# Fitting a minibinder to a HigA2-like helix-turn-helix domain

A surface that mixes nonpolar side chains with charged ones poses a double problem: a partner must cover the hydrocarbon closely without burying a charge or meeting it with one of the same sign. The site on this HigA2-like helix-turn-helix domain-containing protein from Hyphomicrobiales is such a surface, and the binder is a 65-residue miniprotein with two helices.

Target sequence: MKGTEDAYQSSGNIFADLELADAQELHLKSSLVIELRRQIEGRQLTQTAAAKILGMGQADLSKLLRGGLRGTSVERLMRMLTAFDQDVEITVRPHSRAGEGGRITVTPIPA

Starting binder: SKNKIIKEADKRIQKREEKLKKFEKEFRKMSRKEKSKEDREYLESEKYQLDAAFELLEEMKEELQ

Computed backbone of the complex, before any changes:
């Protein structure tokens, strides 16, 4: 019980739990950066080498990977993933509960 | 005020960091065969998201200056 549902501690989105503005966008951005980090690590790339592949400054990439989400759009993050040969597919489906509002999630598909 | 919002968010970040450190400590005690991919991915994801929340909060503090 304790590990499966912690209604006092988590909604699955830390930015929402902190009551920050744009929590869904921040959660989406962070989910995309996590995938980007996995691609860099899986290729055993330095940040300098990864930044070169991405066509960006190493300092900008370093800031992004440390959690600096401002200044980088969802669209740019998706393009960065495609630079590492990832397909980004958006699927929209009905939310199960009317009136509740939908969710935005990233679900990586294992290779 | 915005100062109170920031102070409350700091407290919530600290609480989540403490829980994450506790989870990480238990994860590191596990043998290699006991360490699941799902737990490793949870740890990695939570660490980044906490770092991102902290960075955003620090930027908000600077904007109040």
């Amino acid at each position: 019980m304790k590990g499966t549902e912690d209604a006092y501690q988590s909604s699955g989105n830390i930015f929402a739990d902190l009551e920050l503005a744009d929590a869904q966008e921040l959660h989406l951005k962070s989910s995309l950066v996590i995938e980007l980090r996995r691609q860099i690590e899986g290729r055993q790339l330095t940040q300098t080498a990864a930044a070169k592949i991405l066509g960006m400054g190493q300092a900008d990439l370093s800031k992004l990977l440390r959690g600096g989400l401002r200044g980088t759009s969802v669209e740019r993050l998706m393009r960065m993933l495609t630079a590492f040969d990832q397909d980004v597919e958006i699927t929209v489906r009905p939310h199960s509960r009317a009136g509740e509002g939908g969710r935005i999630t990233v679900t990586p598909i294992p290779a | 005020s915005k100062n109170k919002i920031i102070k409350e968010a700091d407290k919530r970040i600290q609480k989540r960091e403490e829980k994450l450190k506790k989870f990480e400590k238990e994860f590191r005690k596990m043998s290699r065969k006991e360490k699941s991919k799902e737990d490793r991915e949870y740890l990695e994801s939570e660490k980044y998201q906490l770092d991102a929340a902290f960075e955003l909060l620090e930027e908000m503090k600077e904007e109040l200056q």

All structures and outcomes here come from computation, not experiment. Each design is made from, and compared with, the best one so far, called the template.

## Design 1: R16N, L50V, E55R

What is modeled here is R16N with L50V and E55R, and it appears to leave binding essentially unaffected. The binder shifts, and its Asn16 trades a salt bridge with target Asp17 for a backbone hydrogen bond and packing at target Leu18. The shorter Val50 hardly reaches target Ile14, while Arg55 sits near the like charge of target Arg66. Gains and losses may cancel, and the template stays.

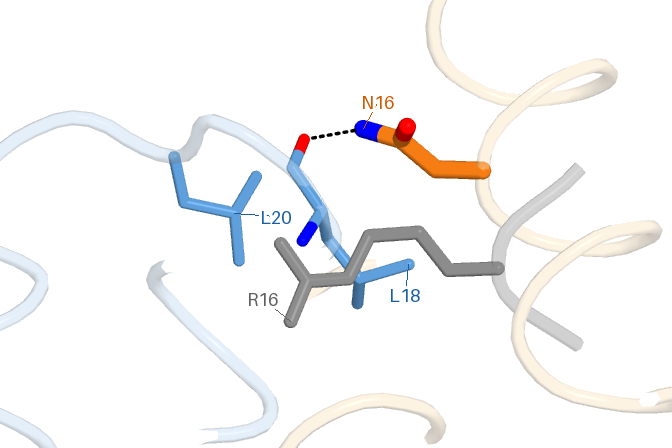
R16N beside target Leu18 and Leu20, with the old binder laid onto the new pose, the old side chain gray, the new orange and target residues blue. The close-ups each come from a single predicted structure, whose polar contacts are dashed; the text follows the consensus of the predictions, so the two can differ.

## Design 2: E44Y, D51W

With E44Y and D51W, the binder is predicted to bind less strongly. Binder Glu44 forms a salt bridge with target Arg38, despite lying near target Glu41. Tyrosine packs against both and hydrogen-bonds to Glu41, but gives up the charge pair. Binder position 51 only grazes the target with either side chain, so the lost salt bridge is the likelier cause.

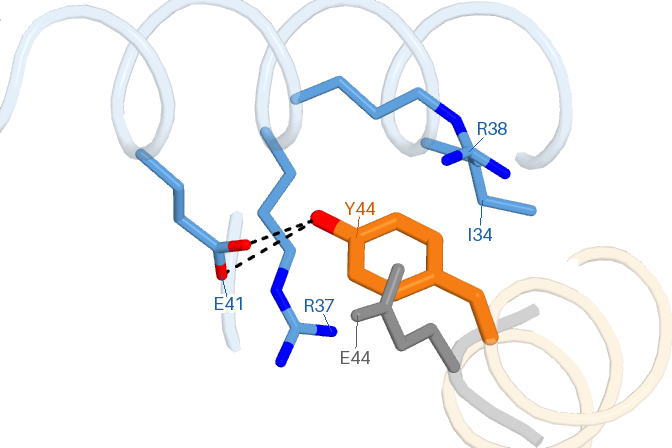
E44Y with target Ile34, Arg37, Arg38 and Glu41.

## Design 3: Y48F, E63Q

Binding is evaluated for Y48F and E63Q, which hurt it in the model. Binder Phe48 keeps the tyrosine's packing around target Val33, Ile34 and Leu65, but has no hydroxyl to offer the backbone of target Leu64. Neutral Gln63 loses the binder's salt bridge from this position to target Arg70. Either loss could be responsible.

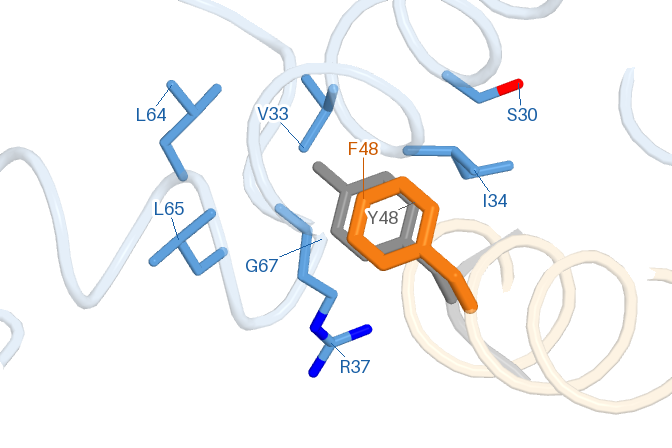
Y48F among target Ser30, Val33, Ile34, Leu64 and Leu65.

## Design 4: I13G, A52H, M60W

For I13G, A52H and M60W, the computed result is weaker binding. Binder His52 adds hydrogen bonds to the backbone of target Gly67 and Leu69, and Trp60 rests on target Leu20 as methionine does. Gly13, however, nearly loses touch with target Leu18, and glycine tends to destabilize helices. That cost may outweigh the new bonds.

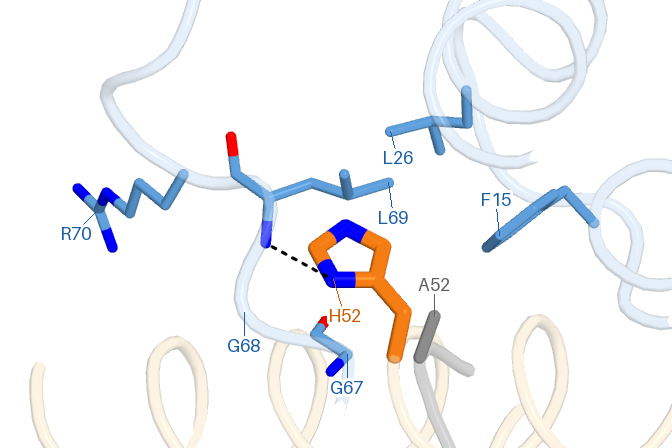
A52H with target Phe15, Gly67, Gly68 and Leu69.

## Design 5: A53F, L56I

The pair A53F and L56I appears, when modeled, to impair binding severely. Binder Ile56 extends its packing from target Leu20 to Phe15 and Leu26. Binder Phe53 exchanges the alanine's contact with target Phe15 for one with Leu18, and binder Gln49 loses its hydrogen bond to target Ser30. The ring may disturb the seating of the second helix, though this design cannot separate the mutations.

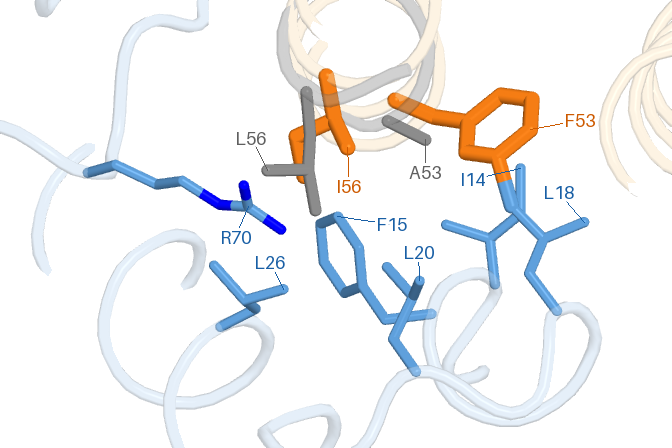
L56I and A53F with target Ile14, Phe15, Leu18, Leu20 and Leu26.

## Design 6: A53K, L56F

If the binder carries A53K and L56F, it is expected to bind far less strongly. No reliable bound arrangement emerges, so there are no new contacts to read. In the template these positions face target Ile14, Phe15 and Leu20, a nonpolar patch that would plausibly resist a buried lysine charge.

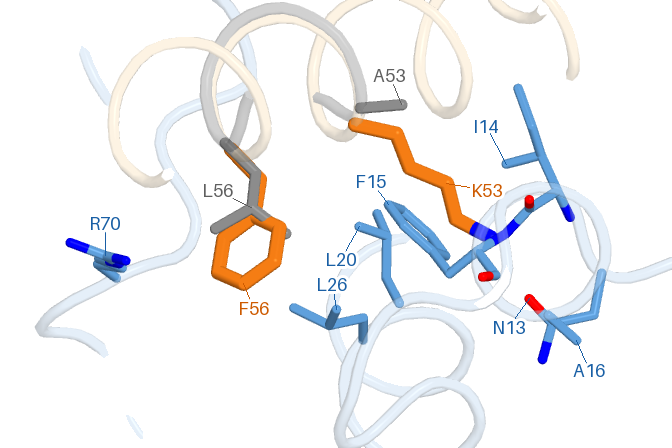
L56F and A53K laid onto the template's pose, near target Ile14, Phe15 and Leu20.

## Design 7: K19Y, A53W

Evaluated together, K19Y and A53W neither help nor hurt predicted binding appreciably. Binder Tyr19 replaces a salt bridge to target Asp6 with packing on Thr4 and Ala7. Binder Trp53 lies on target Leu18 and Leu20 instead of Ile14 and Phe15, and Gln49 finds the backbone of target Gly12 and Ile14. Size alone therefore cannot explain the outcomes at position 53. The starting binder remains the template.

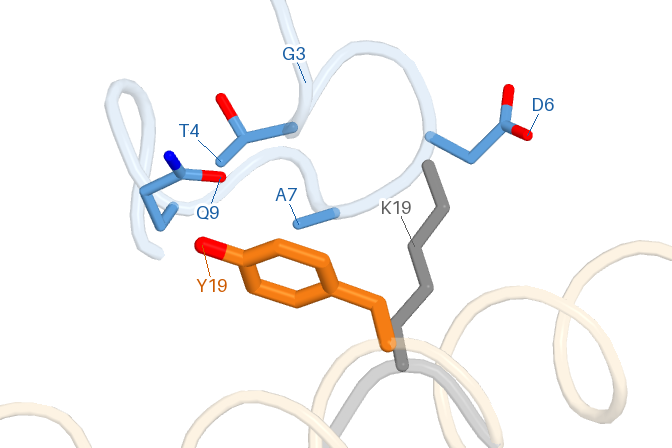
K19Y near target Thr4, Asp6 and Ala7.

## Design 8: R16I, E46Q, Y48L

For R16I, E46Q and Y48L, the computed result is tighter binding. The binder shifts, and its Gln46, replacing a glutamate with no lasting contact, hydrogen-bonds to target Tyr8 and packs on Ile14. Binder Leu48 gives up the tyrosine's reach toward target Leu65 and Leu69, settling on Ser30, Val33, Ile34 and Arg37.

Binder Ile16 loses the salt bridge to target Asp17, while Arg12 and Lys19 engage target Glu19. The benefit may lie in the new seating as a whole. All three mutations pass into the new template.

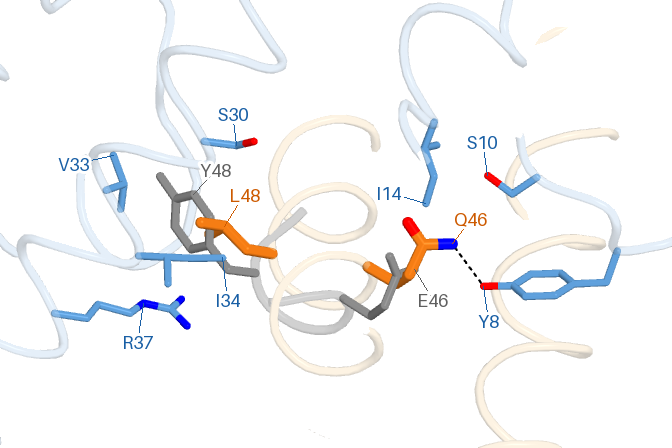
Y48L and E46Q with target Tyr8, Ile14, Ser30, Val33, Ile34 and Arg37.

## Design 9: L20P, M30F, L48Y

What is modeled next is L20P with M30F and L48Y, and it appears to impair binding greatly. Binder Tyr48 recovers its broad packing and its hydrogen bond to target Leu64, and Phe30 touches target Thr4 as well as Tyr8. Binder Pro20 still meets target Leu18, but proline lacks the amide hydrogen that a helix needs. A strained first helix is a plausible, unisolated cause.

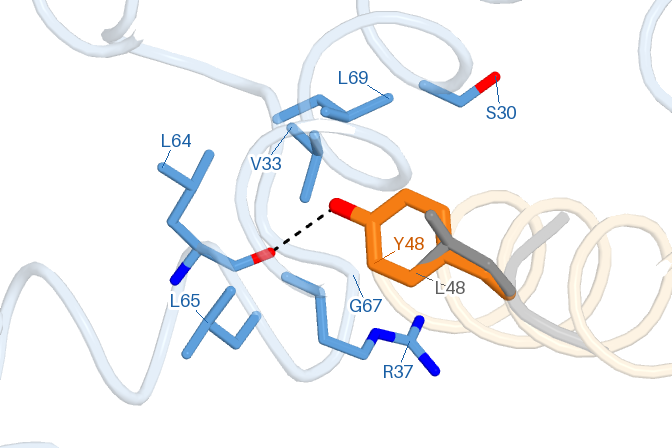
L48Y with target Ser30, Val33, Leu64, Leu65 and Leu69.

## Design 10: Q46E, E63D

Given Q46E and E63D, the binder should, by prediction, bind about as strongly. Binder Glu46 keeps the hydrogen bond to target Tyr8, and the shorter Asp63 still pairs with target Arg70. Glutamate now does what glutamine does, which suggests that the amide is not the source of the gain in design 8. The template is unchanged.

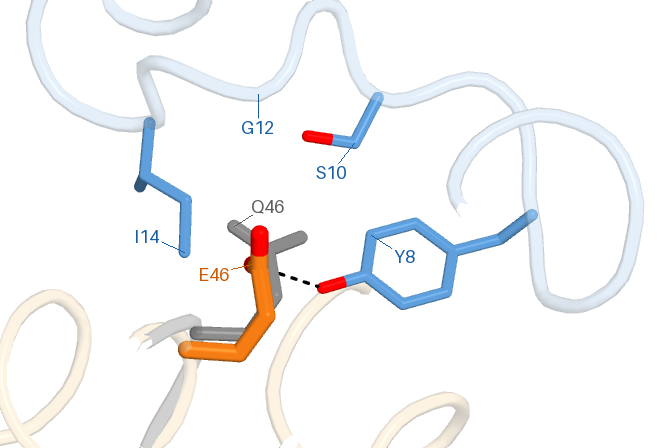
Q46E with target Tyr8, Ser10, Gly12 and Ile14.

## Design 11: Q46S, Q49R

Binding is evaluated for Q46S and Q49R, which hurt it in the model. Binder Ser46 only brushes target Tyr8. Binder Arg49 reaches target His27, Ser30 and Ser31, but abandons the glutamine's hydrogen bonds to the backbone of target Gly12 and Ile14. Those bonds may hold the second helix in register better than a long, flexible arginine can.

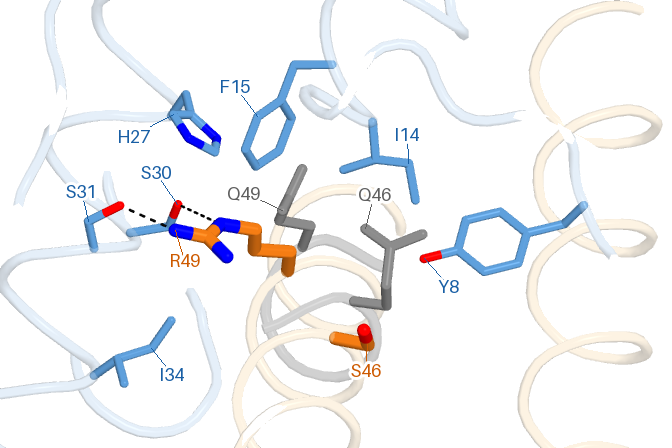
Q49R and Q46S with target Tyr8, Ile14, Phe15, His27, Ser30 and Ser31.

## Design 12: K19R, M30L, E55D

For K19R, M30L and E55D, computed binding is practically unaltered. Binder Arg19 swaps a salt bridge with target Glu19 for a hydrogen bond to the backbone of Asp17. Leu30 covers target Tyr8 as methionine does, and binder position 55 stays at the margin. These conservative mutations are not retained.

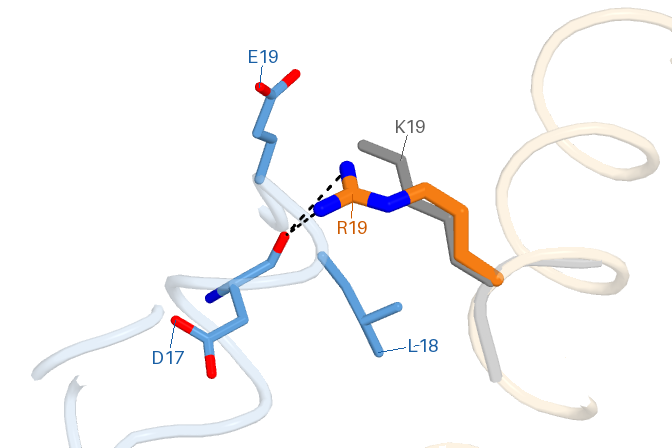
K19R with target Asp17, Leu18 and Glu19.

## Design 13: I16Y, D39V, E63R

Modeled together, I16Y, D39V and E63R appear to weaken binding sharply. Binder Tyr16 hydrogen-bonds to target Asp17, but the pose moves and binder Lys19 loses target Leu18 and Glu19. Val39 scarcely meets the target. Binder Arg63 turns the salt bridge with target Arg70 into a meeting of positive charges, a likely contributor given design 3.

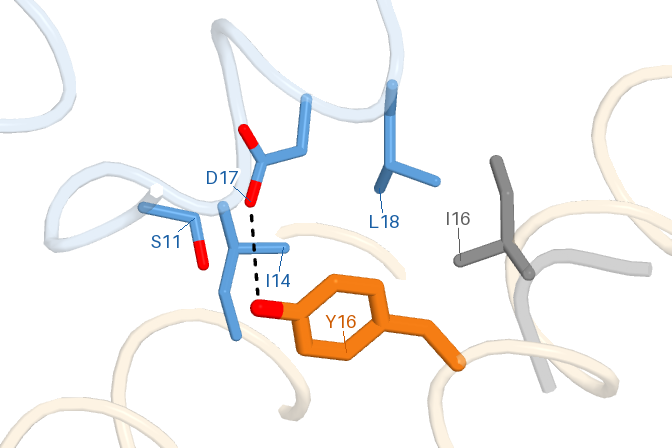
I16Y with target Ser11, Ile14, Asp17 and Leu18, the old binder laid onto the new pose.

## Design 14: M30L, A53I

With M30L and A53I, the binder is predicted to bind less strongly. Binder Leu30 loses touch with target Tyr8. Binder Ile53 spreads from target Phe15 onto Ile14, Leu18 and Leu20, while binder Leu20 loses target Leu18. Since M30L is tolerated in design 12, suspicion falls on the branched isoleucine, which may wedge the surfaces apart.

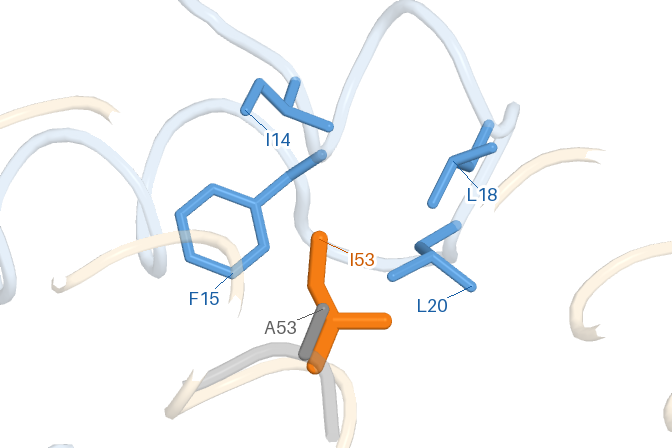
A53I with target Ile14, Phe15, Leu18 and Leu20.

## Design 15: M30Y, Q46T

The evaluation of M30Y and Q46T shows little effect on predicted binding. Both binder positions let go of target Tyr8, and Thr46 only skims target Ile14. These contacts seem dispensable, which points toward Q49R as the main liability in design 11. The template stands.

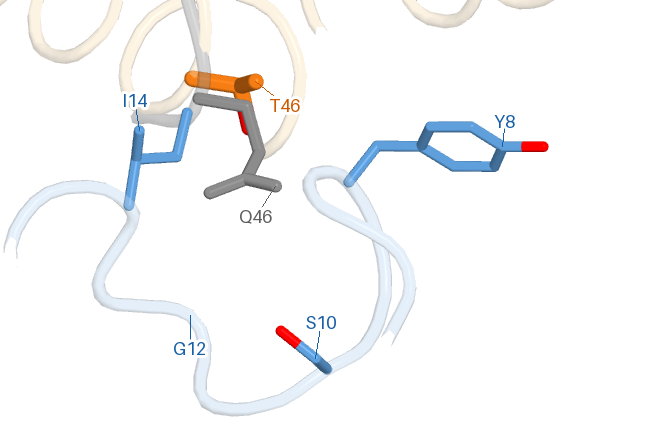
Q46T with target Tyr8, Ser10, Gly12 and Ile14.

## Design 16: F23W, E26K, E55K

For F23W, E26K and E55K, computed binding is much the same. Binder Trp23 keeps target Ile14 but loses Tyr8, Asp17 and Leu18. Lys26 rests on target Tyr8 like the glutamate before it, and Lys55 packs on target Gly67. Both charge reversals are tolerated, probably because neither breaks a salt bridge. None of the mutations is kept.

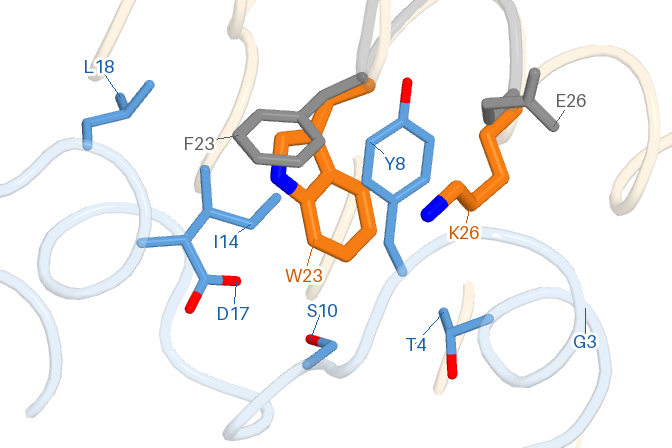
F23W and E26K with target Tyr8, Ile14, Asp17 and Leu18.

## Design 17: A53S, L56I

What is modeled here is A53S with L56I, and it appears to enhance binding. Binder Ile56 adds target Phe15, Leu20 and Leu26 to the leucine's contact with Arg70, while Ser53 only lightly touches the nonpolar patch. Ile56 reaches the same nonpolar residues in design 5, beside Phe53 and on the earlier template. Its packing may pay off when its neighbor leaves room. Both mutations are kept.

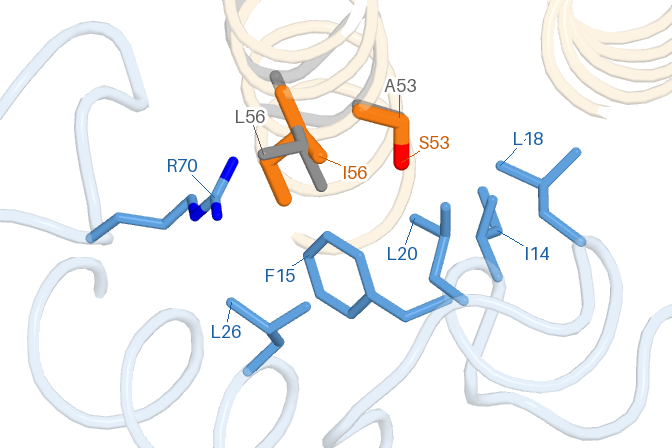
L56I and A53S with target Ile14, Phe15, Leu18, Leu20, Leu26 and Arg70.

## What the target asks of a binder

Design 17 is the best overall. It carries R16I, E46Q, Y48L, A53S and L56I, and is predicted to bind far better than the start, with a confidently modeled interface.

Final binder: SKNKIIKEADKRIQKIEEKLKKFEKEFRKMSRKEKSKEDREYLESQKLQLDASFEILEEMKEELQ

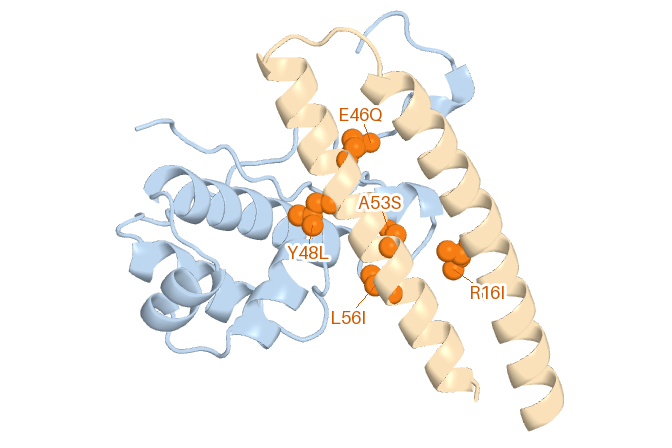
The final complex, with the target pale blue, the binder pale orange and side chains that differ from the start as orange spheres.

The predictions favor a compact, largely nonpolar face on the binder's second helix: Leu48 against target Val33 and Ile34, Ala52 against Phe15 and Leu69, and Ile56 against Phe15, Leu20 and Leu26. A small side chain is the safest choice at binder position 53, although one design tolerates tryptophan. On the first helix, Ile16, Leu20 and Phe23 cover target Leu18.

Around this core, the models favor binder Gln49 bonded to the target backbone, Glu44 facing target Arg37 and Arg38, and acids at binder positions 59 and 63 facing Arg70. Binder positions 19, 30, 46 and 55 are more forgiving. Most mutations are tested in groups, so the cautions are inferences: avoid proline or glycine within the first helix, lysine, phenylalanine or isoleucine at position 53, and positive charge opposite target Arg70. Added contacts alone are a poor guide to predicted binding.